# Designing a minibinder against ribosomal protein uL23

The target is uL23, a protein of the large ribosomal subunit of Finegoldia magna.

Target sequence: MKSPYDIILKPIISEDSMEKMEDKKYVFKVDKNANKIEIRNAIEKIFDVKVKSVNTMNVKGKVKRMGAHSGKRSDWKKAIVALTEDSKEIEFFEGM

Starting binder, 64 residues: SEEEEEEGGSEEARRRRARQVMIFAFAYLRILAGKDPEAARRLMEELKGMDVESMLRKLRRIMN

Folding the sequences together gives this model.
Amino acid sequence: MKSPYDIILKPIISEDSMEKMEDKKYVFKVDKNANKIEIRNAIEKIFDVKVKSVNTMNVKGKVKRMGAHSGKRSDWKKAIVALTEDSKEIEFFEGM
Amino acid sequence: SEEEEEEGGSEEARRRRARQVMIFAFAYLRILAGKDPEAARRLMEELKGMDVESMLRKLRRIMN
């Protein structure tokens, strides 16, 4: 079984993801091969939160062809993780 | 003083943005610490010295 830190790769920063935070939804780049159950378990373990639902979408890596050496970026998976109403939010803990 | 600076609305918007940026920083630091604790510590020390806008710019470069 993959480590949670190999499933959840990094948060995604965008205007959309910032807006979703107001609804207790958080957007991550995740392992392309991870399923929703693996993603839920990883998020709960890393952040000590309660997940209500996970929505995923596959994002195609685009070939960069503008005058430079061609390089294809790998496909990746985006996950939108909604927390339960009684879950604590993902936030900074001063005591760490 | 004159009231060109707005109290409730502008201050609330500024605090919301700062909280959002801190959440991104925390989330990334927690993930990074699980794989490379030393790198996470170094990044945390670097971010402590930054204002919110500088922190957001750095985080965007790292994550995007």
């Amino acid at each position: 079984m993959k480590s949670p830190y190999d499933i959840i790769l990094k948060p995604i920063i965008s205007e959309d993801s910032m807006e979703k935070m107001e609804d207790k939804k958080y957007v991550f780049k995740v392992d392309k091969n991870a399923n929703k159950i693996e993603i839920r378990n990883a998020i709960e373990k890393i952040f000590d939160v309660k997940v209500k639902s996970v929505n995923t979408m596959n994002v195609k890596g685009k070939v960069k062809r503008m005058g430079a050496h061609s390089g294809k970026r790998s496909d990746w998976k985006k996950a939108i993780v909604a927390l339960t109403e009684d879950s604590k939010e993902i936030e900074f803990f001063e005591g760490m | 003083s004159e009231e060109e600076e707005e109290e409730g609305g502008s201050e609330e918007a500024r605090r919301r943005r700062a909280r959002q940026v801190m959440i991104f920083a925390f989330a990334y630091l927690r993930i990074l610490a699980g794989k490379d604790p030393e790198a996470a510590r170094r990044l945390m020390e670097e971010l402590k010295g930054m204002d919110v806008e500088s922190m957001l710019r750095k985080l965007r470069r790292i994550m995007n």

The target's site combines nonpolar side chains, including P11, I13, M18, M21, F28, F47, I90 and F92, with acidic E15 and E22. The binder meets it mainly through helix 1, with help from helix 3. All structures and binding outcomes described here are computational predictions, not measurements.

Each mutant carries one or more swaps in the binder and is compared with the template, the best design up to that point.

## 1. F24W

F24W, in helix 1, is predicted to be damaging. Phenylalanine lies against target I13, M18 and M21; tryptophan keeps I13 and reaches P11 but leaves the methionines. Binder R60 and M63 also lose target I13, suggesting that the larger ring crowds its neighbors.

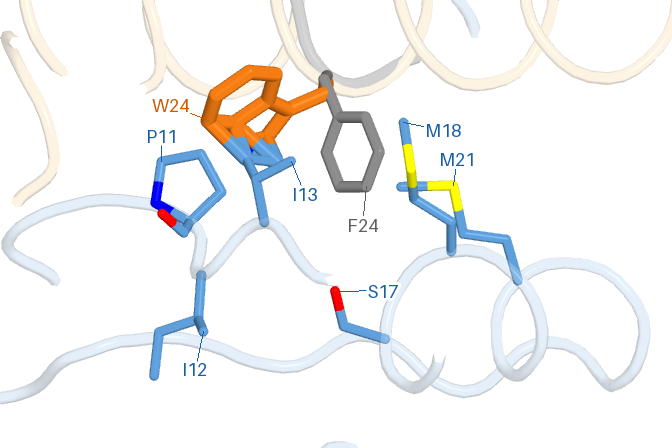
F24W near target I13, M18 and M21, with the old side chain gray, the new one orange and target residues blue. These views use one predicted model apiece and draw its polar contacts as dashes; only those that persist from model to model count as bonds in the text.

## 2. L56I

In helix 3, L56I is computed to be unfavorable. Leucine only grazes target I13, and isoleucine makes no lasting contact. Elsewhere, contacts form and break, with binder A27 losing target P11, so branching nearer the backbone may disturb how the helices sit.

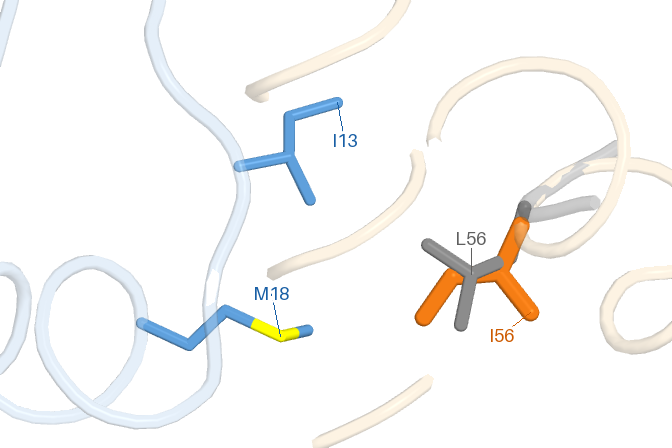
L56I with target I13 and M18.

## 3. R60Q

The helix 3 swap R60Q is predicted to be tolerated. Glutamine gives up the salt bridge to target E15 but still rests against target I13, so the charge pair appears dispensable. The template stays.

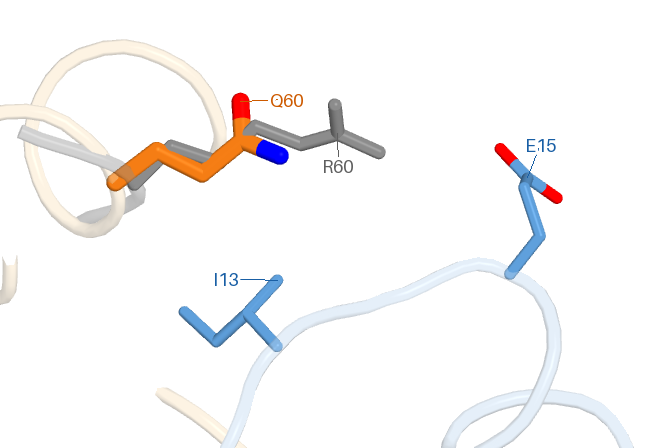
R60Q beside target I13 and E15.

## 4. R17K

R17K, in helix 1, is computed to be neutral and is not kept. Both side chains are positive, and both merely brush target M18.

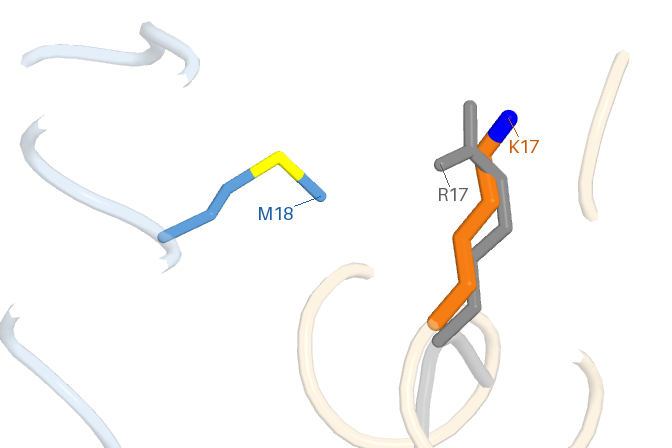
R17K near target M18.

## 5. I31F

The helix 1 swap I31F is predicted to be severely damaging. Isoleucine nestles among target I8, L9, K10, F28 and F47, whereas the mutant cannot be placed reliably on the target. A rigid ring probably exceeds the space available.

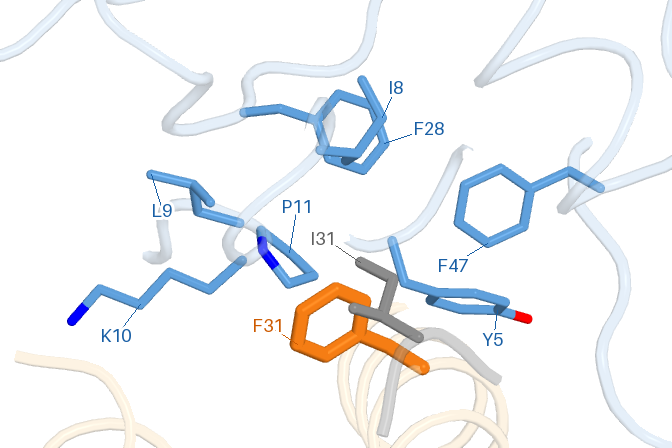
I31F among target I8, L9, K10, F28 and F47.

## 6. K35E

Reversing a helix 1 charge with K35E is computed to be strongly unfavorable. Lysine leans on target Y5; with glutamate, no dependable binding arrangement emerges. Repulsion from nearby target D6 is one possible cause.

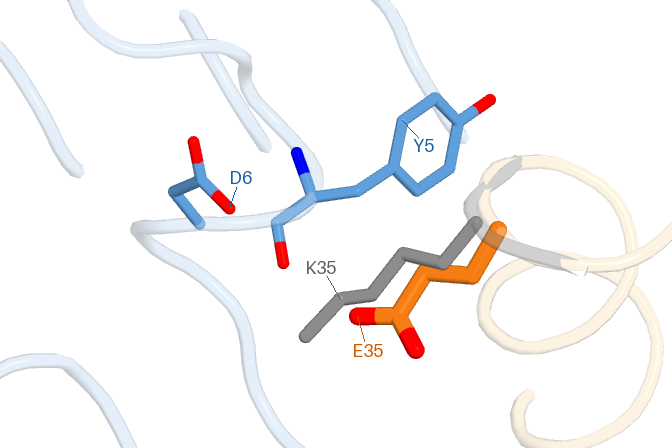
K35E with target Y5 and D6.

## 7. K35R

K35R is predicted to be tolerated. Arginine retains the positive charge and the contact with target Y5, and also touches target L9 and hydrogen-bonds to its backbone. These additions bring no clear gain, so lysine remains.

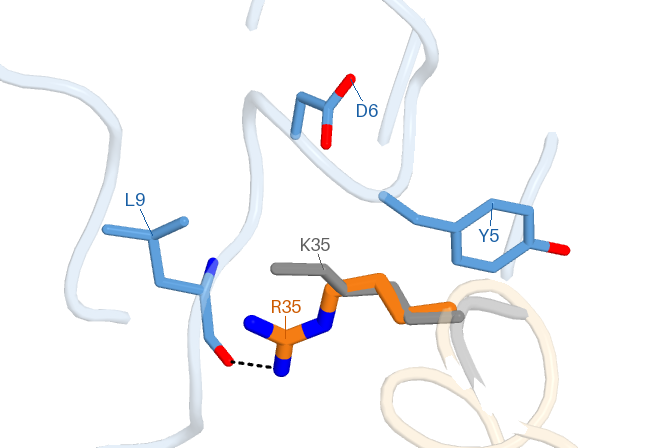
K35R with target Y5, D6 and L9.

## 8. M22R, A27L and K48R

Together, M22R and A27L in helix 1 and K48R in helix 2 are predicted to be advantageous, and this mutant becomes the template. Alanine 27 touches target P11 and F47; leucine extends to F28 and I90 too, plausibly filling spare nonpolar space. Binder R22 keeps methionine's contact with target F92 and adds a backbone-to-backbone hydrogen bond with F93. Binder R48 skims target F93, G95 and M96, where lysine had no stable contact. No single swap can be given the credit.

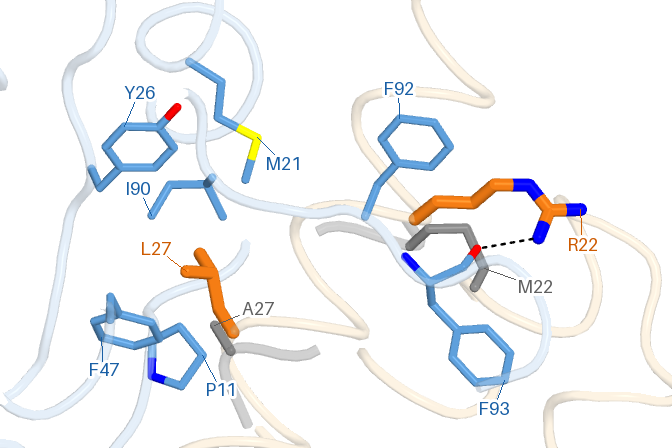
A27L and M22R with target P11, F47, I90, F92 and F93.

## 9. K35R

On the new template, K35R is again computed to be neutral and is not adopted. Both residues hydrogen-bond to the backbone of target Y5, while arginine shifts its packing from Y5 to L9. Either long, positive side chain seems to serve.

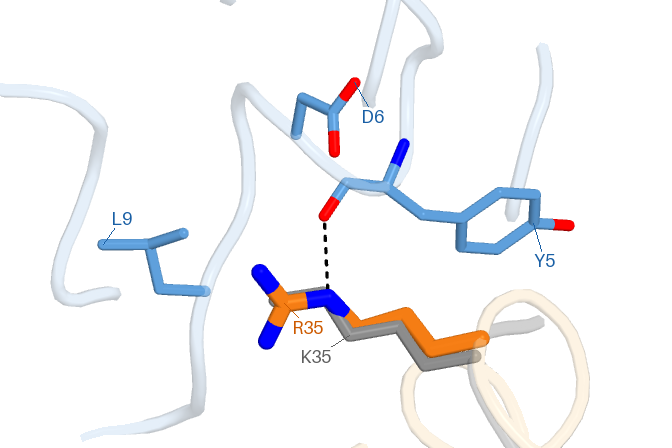
K35R beside target Y5, D6 and L9.

## 10. R16Q, R22V and M63L

The combination of R16Q, R22V and M63L is predicted to be tolerated, leaving the template unchanged. Glutamine 16 hydrogen-bonds to target E22, which arginine lay against, while valine 22 lets go of target F92 and F93. In helix 3, leucine 63 preserves methionine's contacts with target K10, P11 and I13. Gains and losses may cancel.

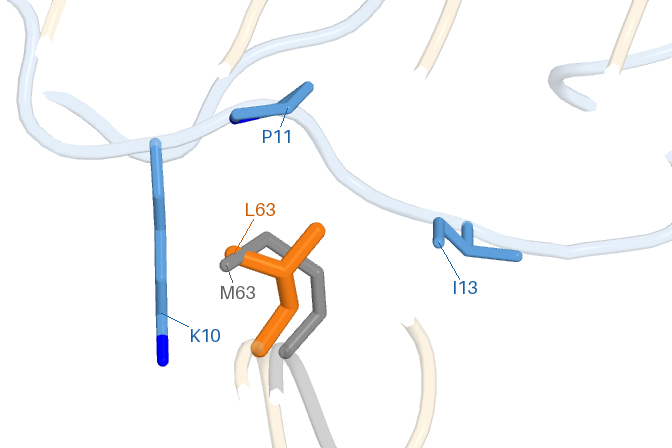
M63L with target K10, P11 and I13.

## 11. M63I

M63I is computed to be favorable and enters the template. Like methionine, isoleucine sits against target K10, P11 and I13 and hydrogen-bonds to K10 through its own backbone. The unchanged partners do not explain the gain, though a less flexible side chain may settle more readily here.

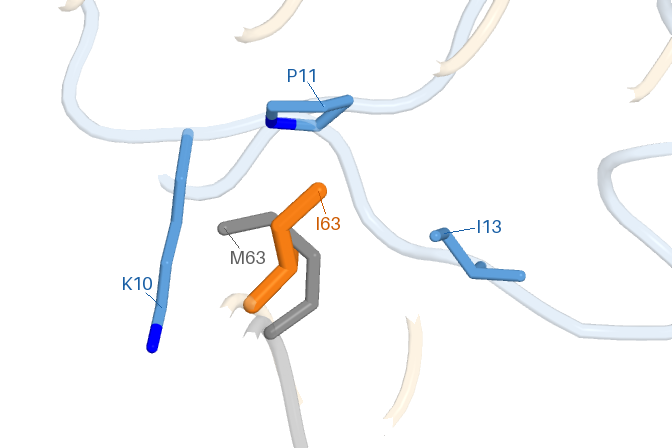
M63I with target K10, P11 and I13.

## 12. F26Y

Adding a hydroxyl in helix 1 through F26Y is predicted to be tolerated. Tyrosine keeps phenylalanine's contacts with target F47, I90 and E91 and adds F92, but forms no hydrogen bond with the target. Phenylalanine stays.

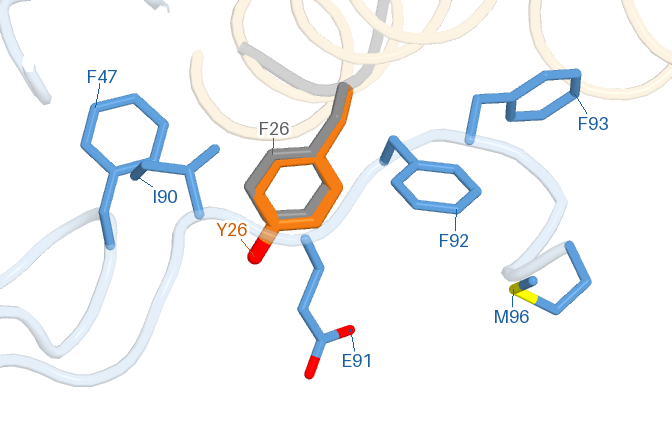
F26Y near target F47, I90, E91 and F92.

## 13. G9A

G9A, early in helix 1, is computed to be neutral and is not retained. Alanine generally suits helices better than glycine, but neither engages the target here.

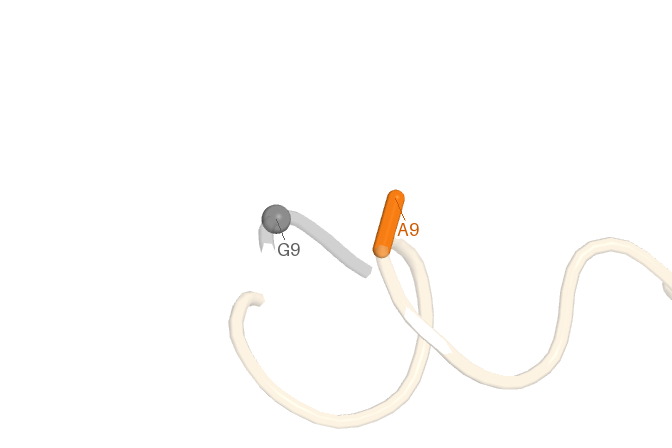
G9A, with no target residue near enough to draw.

## 14. F24Y

The swap F24Y is predicted to be damaging. Tyrosine keeps phenylalanine's contacts with target I13, S17, M18 and M21, adds P11, and hydrogen-bonds to S17 and the I12 backbone. However, binder A25, L29 and M44 lose target F93. As with tryptophan, extra bulk may shift the binder, and new hydrogen bonds may not repay the cost of burying a hydroxyl.

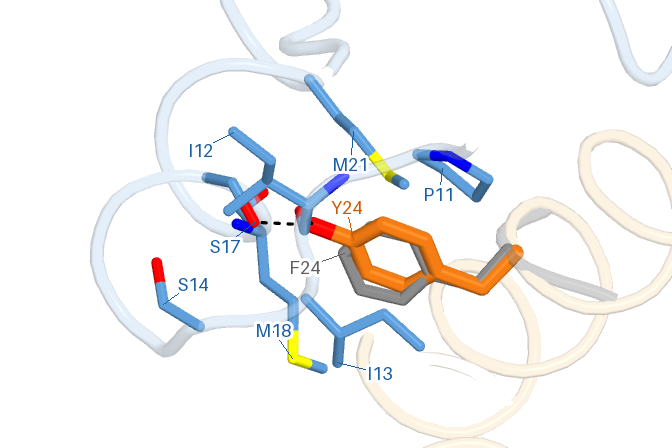
F24Y among target I12, I13, S17, M18 and M21.

## 15. I63F

I63F is computed to be unfavorable. The backbone hydrogen bond to target K10 survives, but isoleucine's packing against K10, P11 and I13 disappears. This surface seems to accommodate aliphatic chains better than a flat ring.

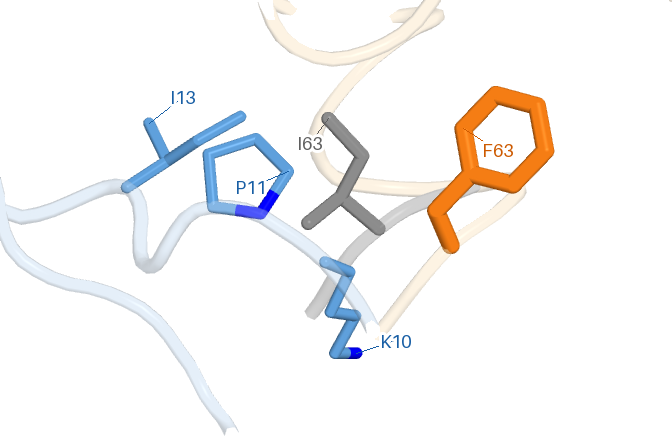
I63F with target K10, P11 and I13.

## 16. R16E, R22I and F24L

Combined, R16E, R22I and F24L are predicted to be tolerated, and none is carried forward. Glutamate 16 puts a negative charge beside target E22, which loses its salt bridge to binder R19 and hydrogen bond to binder Q20. Isoleucine 22 leaves target F92 and F93 and only grazes M96. Leucine 24 holds target I13, M18 and M21 but not S17. Opposing effects could be hidden in this result.

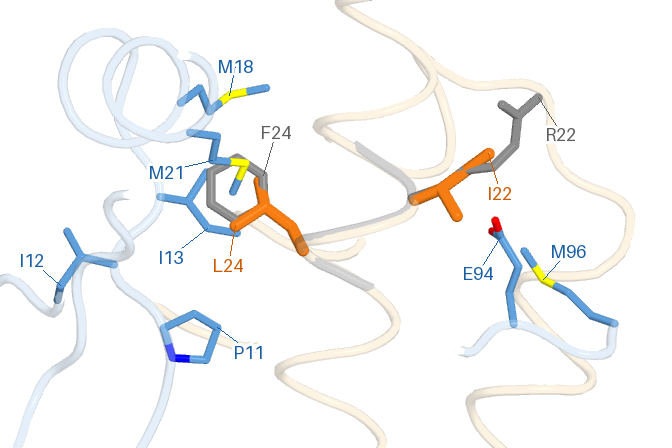
F24L and R22I with target I13, M18, M21 and M96.

## 17. L47S

In helix 2, L47S is predicted to be damaging. Leucine lies against target F93, a contact that small, polar serine does not maintain. Binder A25 and L29 lose F93 too, although binder F26 gains it, suggesting that leucine helps form a nonpolar cradle for that ring.

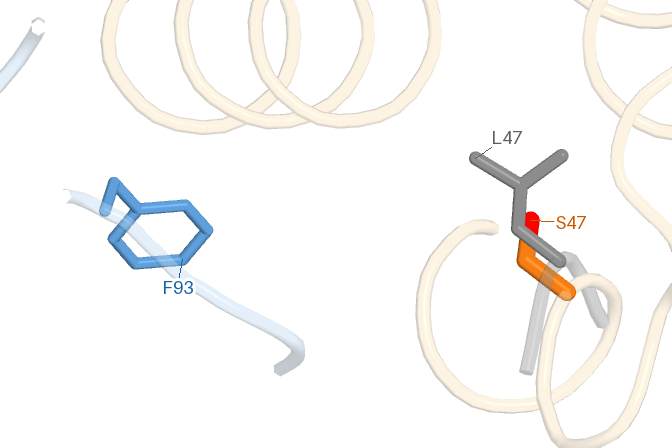
L47S beside target F93.

## 18. F24L

Alone, F24L is computed to be favorable, giving a new template. Leucine retains target I13, M18 and M21 and drops S17. Since tryptophan and tyrosine both fare worse, a compact nonpolar side chain probably fits best. The result also suggests that R16E, R22I or both offset this benefit in mutant 16.

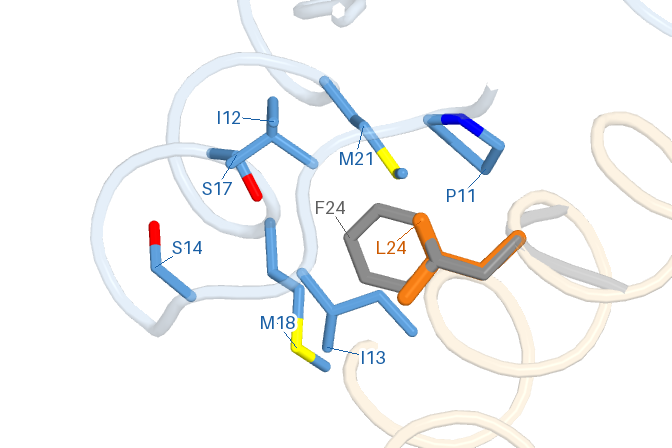
F24L among target I13, S17, M18 and M21.

## The resulting design

Mutant 18 is the best overall, carrying M22R, F24L, A27L, K48R and M63I. It is predicted to be strongly advantageous relative to the start, and its interface is modelled with confidence.

Final sequence: SEEEEEEGGSEEARRRRARQVRILAFLYLRILAGKDPEAARRLMEELRGMDVESMLRKLRRIIN

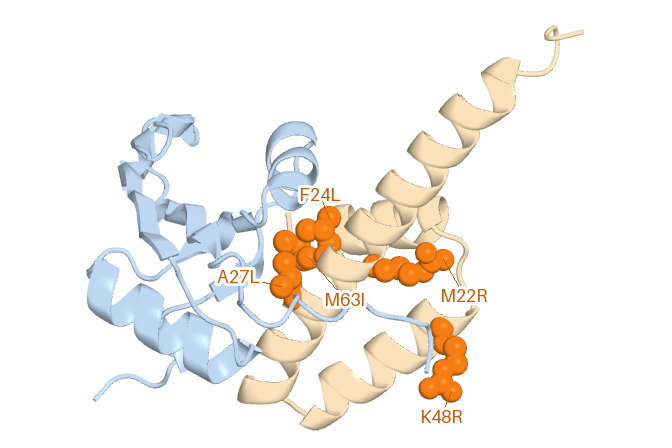
The final complex, with the target pale blue, the binder pale orange and side chains that differ from the start as orange spheres.

## What this target wants

The predictions favor aliphatic side chains at the heart of the interface: binder L24 against target I13, M18 and M21, binder I31 against target I8, F28 and F47, and binder I63 against target K10, P11 and I13. Binder L27 fits the same pattern, although it is only tested together with R22 and R48. Leucine is also preferred at binder 47, against target F93, and at binder 56.

At binder 26, either phenylalanine or tyrosine suits target F47 and I90. Binder 35, near target Y5 and D6, favors lysine or arginine, while the salt bridge from binder 60 appears optional.

The predictions argue against tryptophan or tyrosine at binder 24, phenylalanine at 31 or 63, serine at 47, isoleucine at 56 and, emphatically, glutamate at 35. Across these mutants, a good fit appears to matter more than added bulk or extra hydrogen bonds.